Substitutions in a minibinder designed against a winged helix-turn-helix regulator

The target was a winged helix-turn-helix transcriptional regulator from Methanobrevibacter.

Target sequence: MTDEKNDGCCECNLTSEILENLPENEELEEISDIFKSIADPTRLKILFLLKNGELCVCEIFDALDKSQSTVSHHLHILKKEKIINGRKEGKWIYYKLNNPKILESINEFSKVAK

Starting minibinder sequence: QSLMEKLLAESKNAKSIVENAKLFMHLYLEFLVYVFDNGLDELPDVKARIKQYDKEAEIFLRIAAKAVREEKAANQ

Structure prediction before any mutation:
């Protein structure tokens, strides 16, 4: 007995083909975590601030007009998902995009939603 | 005595107020990086310290901005 083969189904083998081509649950969770990490206006602004290269964390603070703890929390979320990386130089931390092509992907998603 | 209060007590003029505000912001950044990297941000003691330090950071920056304005006015 299968849901895809109930008496109302037009093509009984279509569900089997769809299931065969599904990503694994772990892969879907990884994809979901990436989208969750960028699903915030402040985090999106951080990504676009890094468009032209690396910034010191102080420059990021200045651009966002939010508390230091709020910005640091957002940076941690993005770093944990490896969307950005940080390097320490002296007293300061610099952040950059791991893959700047993420900005192109984000822009394409906004077009699809219309 | 809070970190902000200690640094303000050491500050004698507008220049030292600004430099110690920068030092405060740097030390607080190192604390935040450590807290988040080690998953300590849900501990009640840490949450209370973050709330207090955010408030102190805001106050210290306002004090530094005021000191700069007053120095410029006095030097005209």
């Amino acid at each position: 007995m299968t849901d895809e083969k109930n008496d109302g189904c037009c093509e009984c083998n279509l569900t089997s083909e769809i299931l065969e081509n599904l990503p694994e649950n772990e892969e879907l969770e990884e994809i979901s975590d990436i989208f969750k990490s960028i699903a915030d206006p402040t985090r999106l602004k951080i990504l676009f601030l890094l468009k032209n290269g690396e910034l010191c964390v102080c420059e990021i603070f200045d651009a966002l007009d939010k508390s230091q703890s709020t910005v640091s929390h957002h940076l941690h979320i993005l770093k944990k998902e490896k969307i950005i990386n940080g390097r320490k130089e002296g007293k300061w931390i610099y952040y950059k995009l791991n893959n700047p092509k993420i900005l192109e992907s984000i822009n394409e998603f906004s077009k699809v939603a219309k | 005595q809070s970190l902000m209060e200690k640094l303000l007590a050491e500050s004698k003029n507008a220049k030292s107020i600004v430099e110690n505000a920068k030092l405060f912001m740097h030390l607080y950044l190192e604390f935040l990086v450590y807290v988040f990297d080690n998953g300590l941000d849900e501990l009640p003691d840490v949450k209370a310290r973050i709330k207090q330090y955010d408030k102190e950071a805001e106050i210290f920056l306002r004090i530094a901005a005021k000191a700069v304005r007053e120095e410029k006015a006095a030097n005209q």

All structures and binding changes described here are the predictions of a computational model, not experimental observations.

The first mutant, E19Y in helix 2 of the binder, was expected to enhance affinity greatly. The starting design could not be placed reliably on the target, whereas the mutant adopted a defined pose with Y19 against target W92. A tyrosine ring probably made a better partner for the broad tryptophan surface than a charged carboxylate. This mutant became the baseline, the best design so far and the reference for comparison.

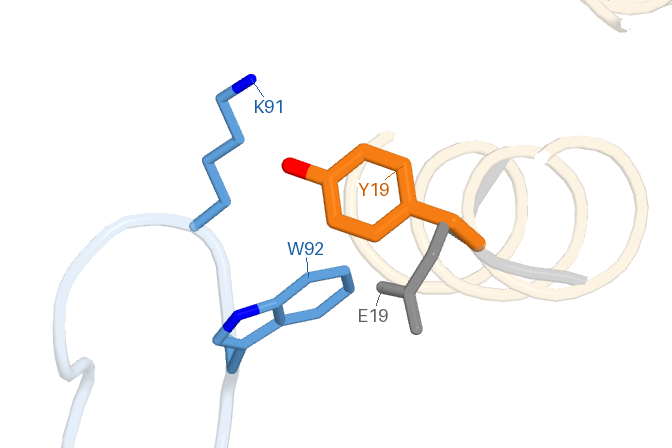
E19Y near target K91 and W92, with the old binder laid onto the new pose, the old side chain in gray, the new one in orange and target residues in blue. Each close-up shows one of several predicted models, with close polar atoms joined by dashes; the description keeps to bonds found in a majority of the models.

D37A, further along helix 2, was predicted to be strongly deleterious. Binder D37 had formed a hydrogen bond with target H76, which the methyl group of alanine cannot do, and the mutant had no dependable pose. This polar contact appeared to help position the helix, and D37 was retained.

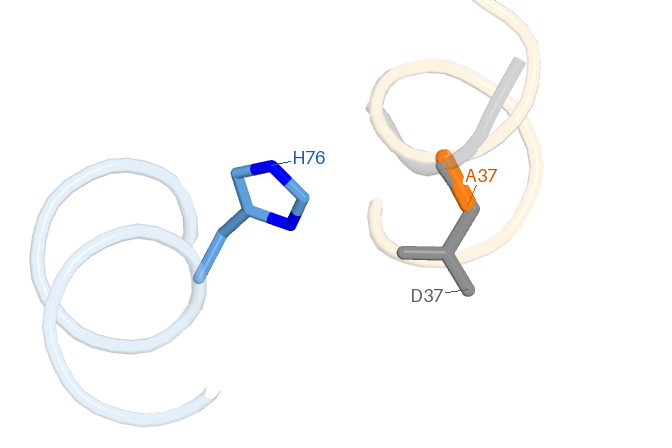
D37A beside target H76, with the mutant laid onto the earlier pose.

The double mutant E30D/D54E was far inferior to the baseline by the score. In the baseline, E30 in helix 2 formed a salt bridge with target K88, while D54 in helix 3 lay against target S67 and S69 and hydrogen-bonded to both the side chain and backbone of S69. The mutant could not be placed with confidence. Both substitutions preserved charge, suggesting that the reach of a carboxylate mattered, although the effects of shortening one and lengthening the other could not be separated.

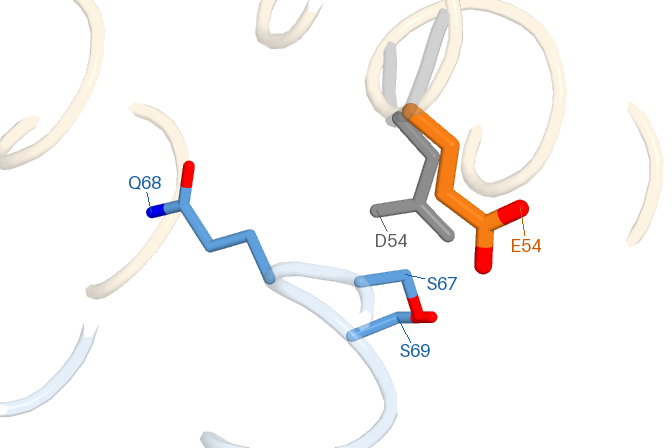
D54E near target S67, Q68 and S69, with the mutant laid onto the earlier pose.

Y28L, in helix 2, was expected to reduce affinity sharply. Leucine touched target Q68 just as tyrosine had, and binder M25 gained a contact with that residue, so the contacts did not explain the result. The flat ring may have covered the glutamine better than a smaller, branched side chain could.

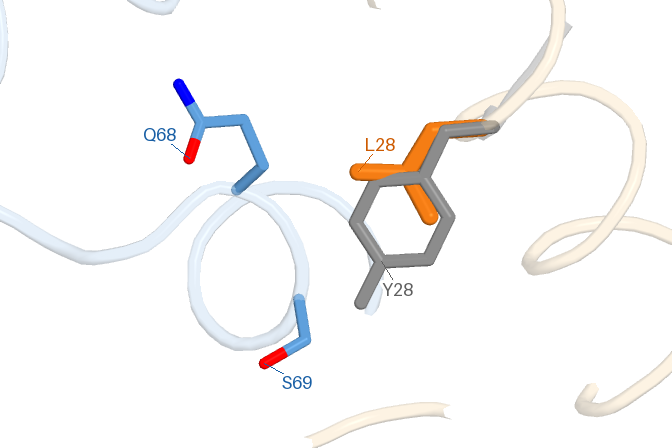
Y28L with target Q68 and S69.

The calculation strongly disfavored D54T. The baseline aspartate had rested against target S67 and S69 and hydrogen-bonded to the latter, but with threonine no reliable pose emerged. A hydroxyl on a short, branched side chain was presumably a poor replacement for a carboxylate able to accept hydrogen bonds from both the serine and its backbone.

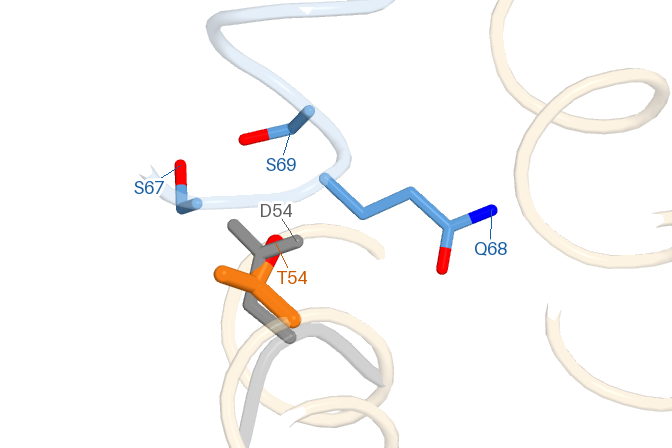
D54T near target S67, Q68 and S69, with the mutant superimposed on the earlier pose.

A65K, in helix 3, was predicted to be highly beneficial. Alanine had made no persistent contact, whereas the long, positively charged lysine reached target D62 and formed a salt bridge. Binder L23, M25 and L61 also gained contacts with target W92, Q68 and F61, respectively, so the benefit may have reflected this wider packing as well as the charge pair. The baseline now carried E19Y/A65K.

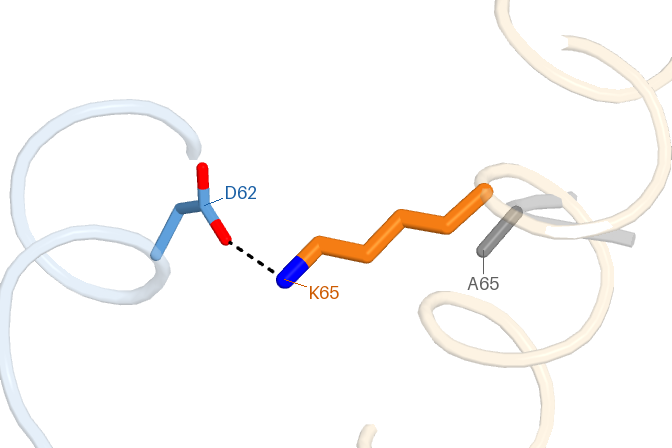
A65K with target D62.

L32M, in helix 2, was predicted to be neutral. Leucine had contacted target Q68, S69 and S72, and methionine kept only the two serines. A flexible nonpolar chain of similar size seemed an adequate replacement, but it offered no advantage and was not adopted.

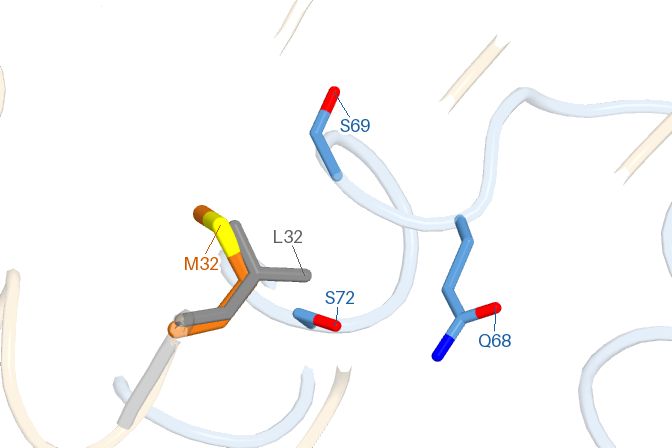
L32M with target Q68, S69 and S72.

Y28M/L61F was inferior by the score. Binder M28 still met target Q68, and the new phenylalanine in helix 3 kept the leucine's contact with target F61 while also reaching target D62. The contacts thus gave no clear reason for the decline. Loss of the ring at binder position 28 would agree with the Y28L result, but either substitution could have been responsible.

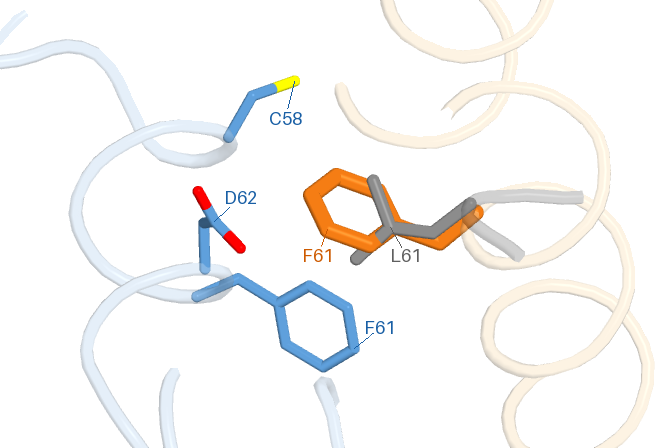
Binder L61F with target C58, F61 and D62.

M25Y/L32Q, both in helix 2, was expected to reduce affinity substantially. Binder M25 had rested on target C58, F61 and Q68. Tyrosine preserved the first two contacts and the backbone hydrogen bond to Q68, but no longer packed against that residue. Binder Q32 also lost Q68 while keeping target S69 and S72, and binder L61 parted from target F61. The bulky tyrosine may have disturbed local packing, although its effect was not isolated.

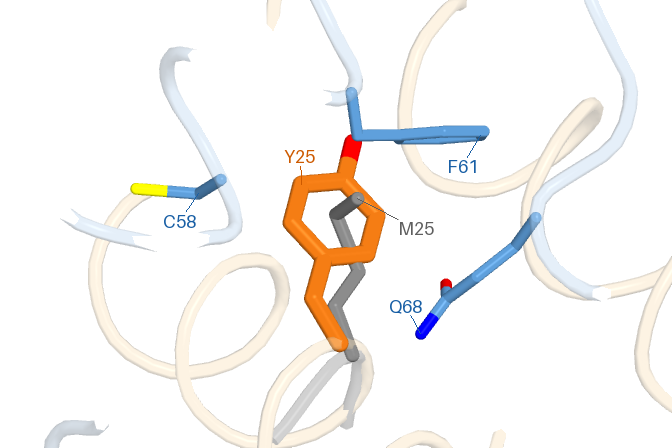
M25Y with target C58, F61 and Q68.

The calculation neither favored nor disfavored L32N. Asparagine gave up the leucine's contacts with target Q68 and S69 but stayed against S72 and hydrogen-bonded to it. Binder M25, L29 and L61 lost packing with target Q68, Y95 and F61, respectively. The new bond may have offset these losses, and the baseline kept L32.

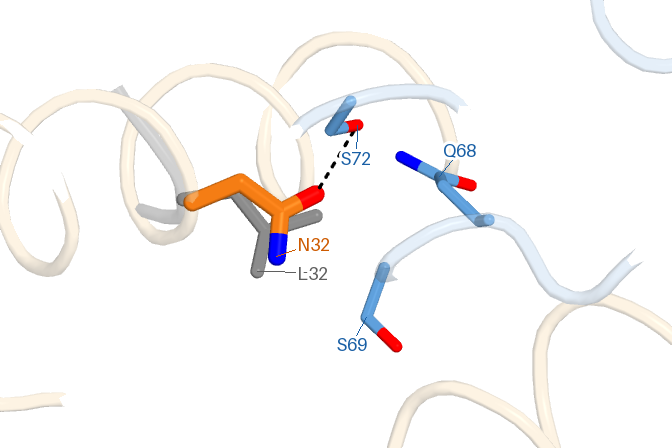
L32N with target Q68, S69 and S72.

L29I, in helix 2, was predicted to be deleterious. Leucine had lain against target V57, I93 and Y95, and isoleucine kept the first two but exchanged Y95 for Q68. Elsewhere, binder L23 lost target W92, while binder H26 gained target C58 and binder D37 formed a salt bridge with target K79. Moving the branch closer to the backbone apparently suited this site less well, despite the added contacts.

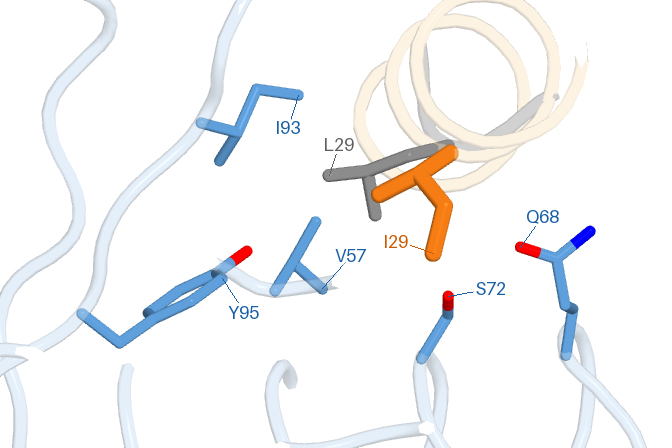
L29I with target V57, Q68, S72, I93 and Y95.

L32H was markedly inferior by the score. Histidine left target Q68, retained S69 and S72, reached H73 and hydrogen-bonded to the backbone of S69. However, binder F36, one helical turn away, lost its packing against target S72 and H76. The rigid ring may have made its own contacts at the expense of this neighbor.

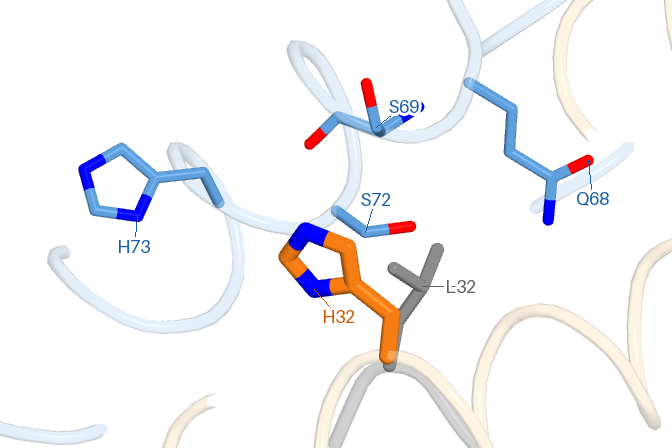
L32H with target Q68, S69, S72 and H73.

L32Y was strongly disfavored by the calculation. Tyrosine kept target S69 and S72 but not Q68, and binder L61 lost target F61, although binder H26 and A57 gained target C58 and Q68, respectively. Losing Q68 was an unlikely explanation by itself, since methionine and asparagine had done so without penalty. Together with L32H, the result suggested that this position accommodated aromatic rings poorly.

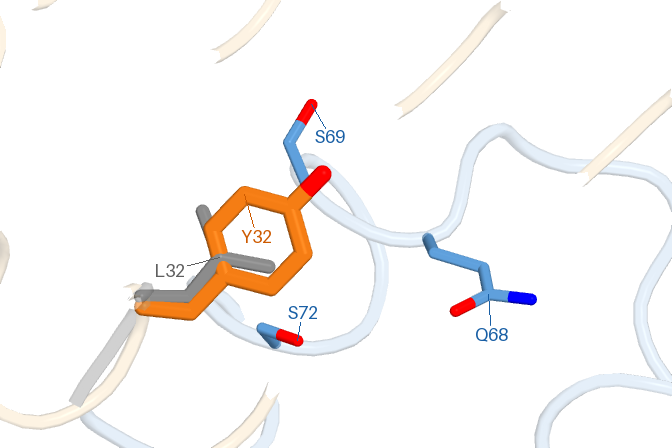
L32Y with target Q68, S69 and S72.

M25Q/L29E was expected to enhance affinity. Binder Q25 kept the contact with target C58 and the backbone hydrogen bond to Q68, but lacked the methionine's packing on F61 and Q68. Binder E29 remained against target V57 and I93, added F61, and replaced the leucine's packing on Y95 with hydrogen bonds to Y95 and S72. Binder K22 and L61 lost target W92 and F61, respectively. Glutamate plausibly suited this mixed site because its methylene groups could cover nonpolar residues while its carboxylate met two hydroxyls. Neither substitution was tested alone, and both entered the baseline.

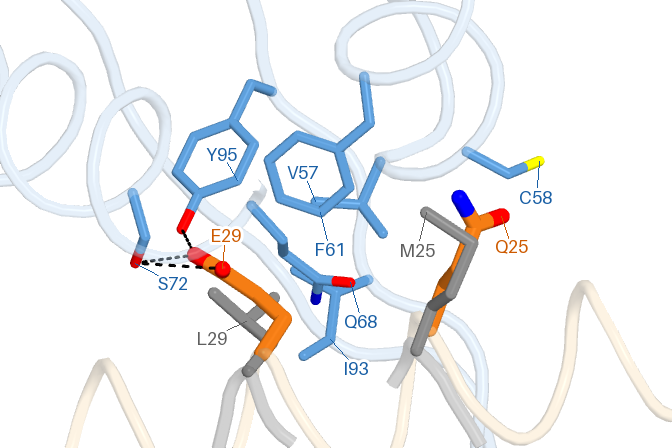
M25Q/L29E with target V57, C58, F61, Q68, S72, I93 and Y95.

Y19F/Y28R was inferior to this baseline by the score. Binder F19 preserved the contact with target W92, but R28 only grazed target Q68, against which tyrosine had packed. Binder Q25 shifted from target C58 to F61, and binder H26 gained target C56 and C58. Weaker packing at position 28 would fit the earlier replacements there, though a cost from removing the Y19 hydroxyl could not be excluded.

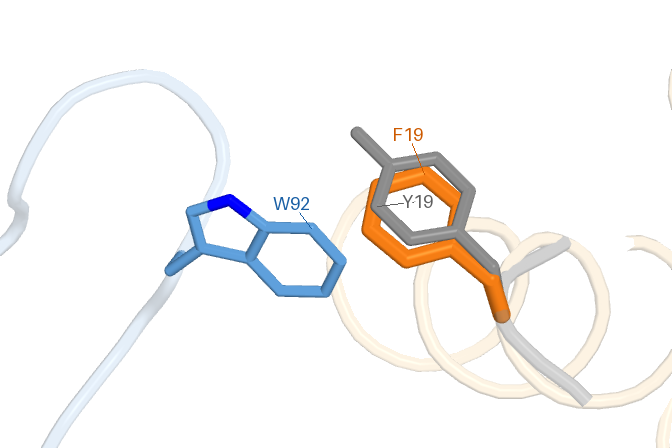
Y19F with target W92.

L23F/K65T was expected to leave affinity about the same. In helix 2, F23 contacted target K91 and W92 as leucine had, while T65 lost the salt bridge to target D62. Binder Y19 gained a hydrogen bond to target K91, and binder Q25 gained target F61. Either the other changes compensated, or the salt bridge itself mattered less than A65K had suggested. The pair was not carried forward.

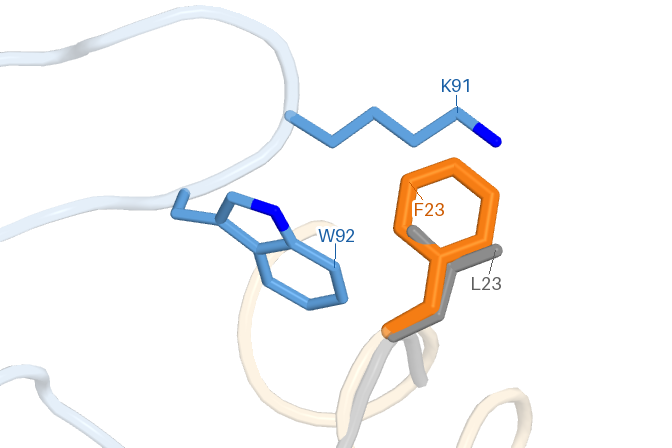
L23F with target K91 and W92.

F36Y, in helix 2, was predicted to be neutral. The ring stayed against target S72, H73 and H76, and the added hydroxyl hydrogen-bonded to the backbone of target S69. That bond may only have repaid the cost of removing the hydroxyl from water, and F36 was kept.

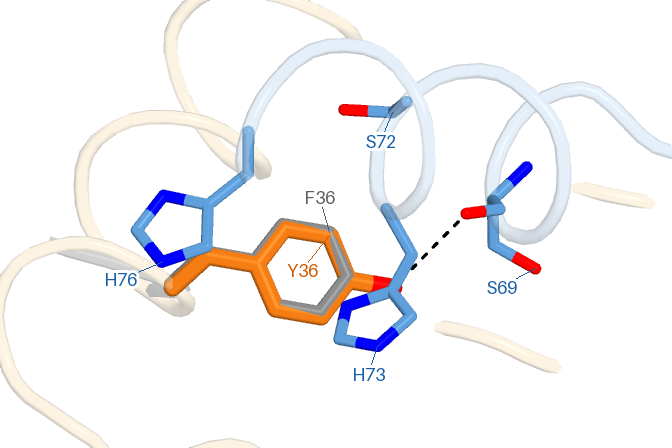
F36Y with target S69, S72, H73 and H76.

The best design overall was therefore E19Y/M25Q/L29E/A65K, which was far superior to the starting design by the score and had a confidently predicted interface.

Final sequence: QSLMEKLLAESKNAKSIVYNAKLFQHLYEEFLVYVFDNGLDELPDVKARIKQYDKEAEIFLRIAKKAVREEKAANQ

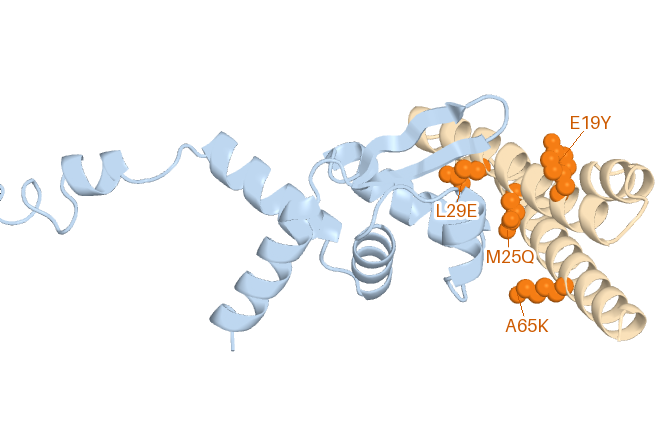
The final complex, with the target in pale blue, the binder in pale orange and the side chains that differ from the start as orange spheres.

Taken together, the predictions favored a binder that engaged this target mainly through helix 2, supported by positions 54 and 65 of helix 3. They favored an aromatic residue at binder position 19 against target W92, tyrosine at 28 against target Q68, and either phenylalanine or tyrosine at 36 against target S72, H73 and H76. Glutamine at 25 and glutamate at 29 were favored as a pair, with the glutamate bonding to target S72 and Y95. The preferred charged residues were binder E30 facing target K88, D37 facing target H76, D54 facing target S69, and K65 facing target D62, although threonine at 65 was tolerated alongside L23F.

Binder position 32 accepted leucine, methionine or asparagine, but the predictions argued against histidine or tyrosine there, as well as leucine at 28, isoleucine at 29, alanine at 37 and threonine at 54. They also disfavored the pairs E30D/D54E, M25Y/L32Q, Y28M/L61F and Y19F/Y28R. Side chains of suitable length and shape appeared to count for more than simply conserving charge or adding contacts.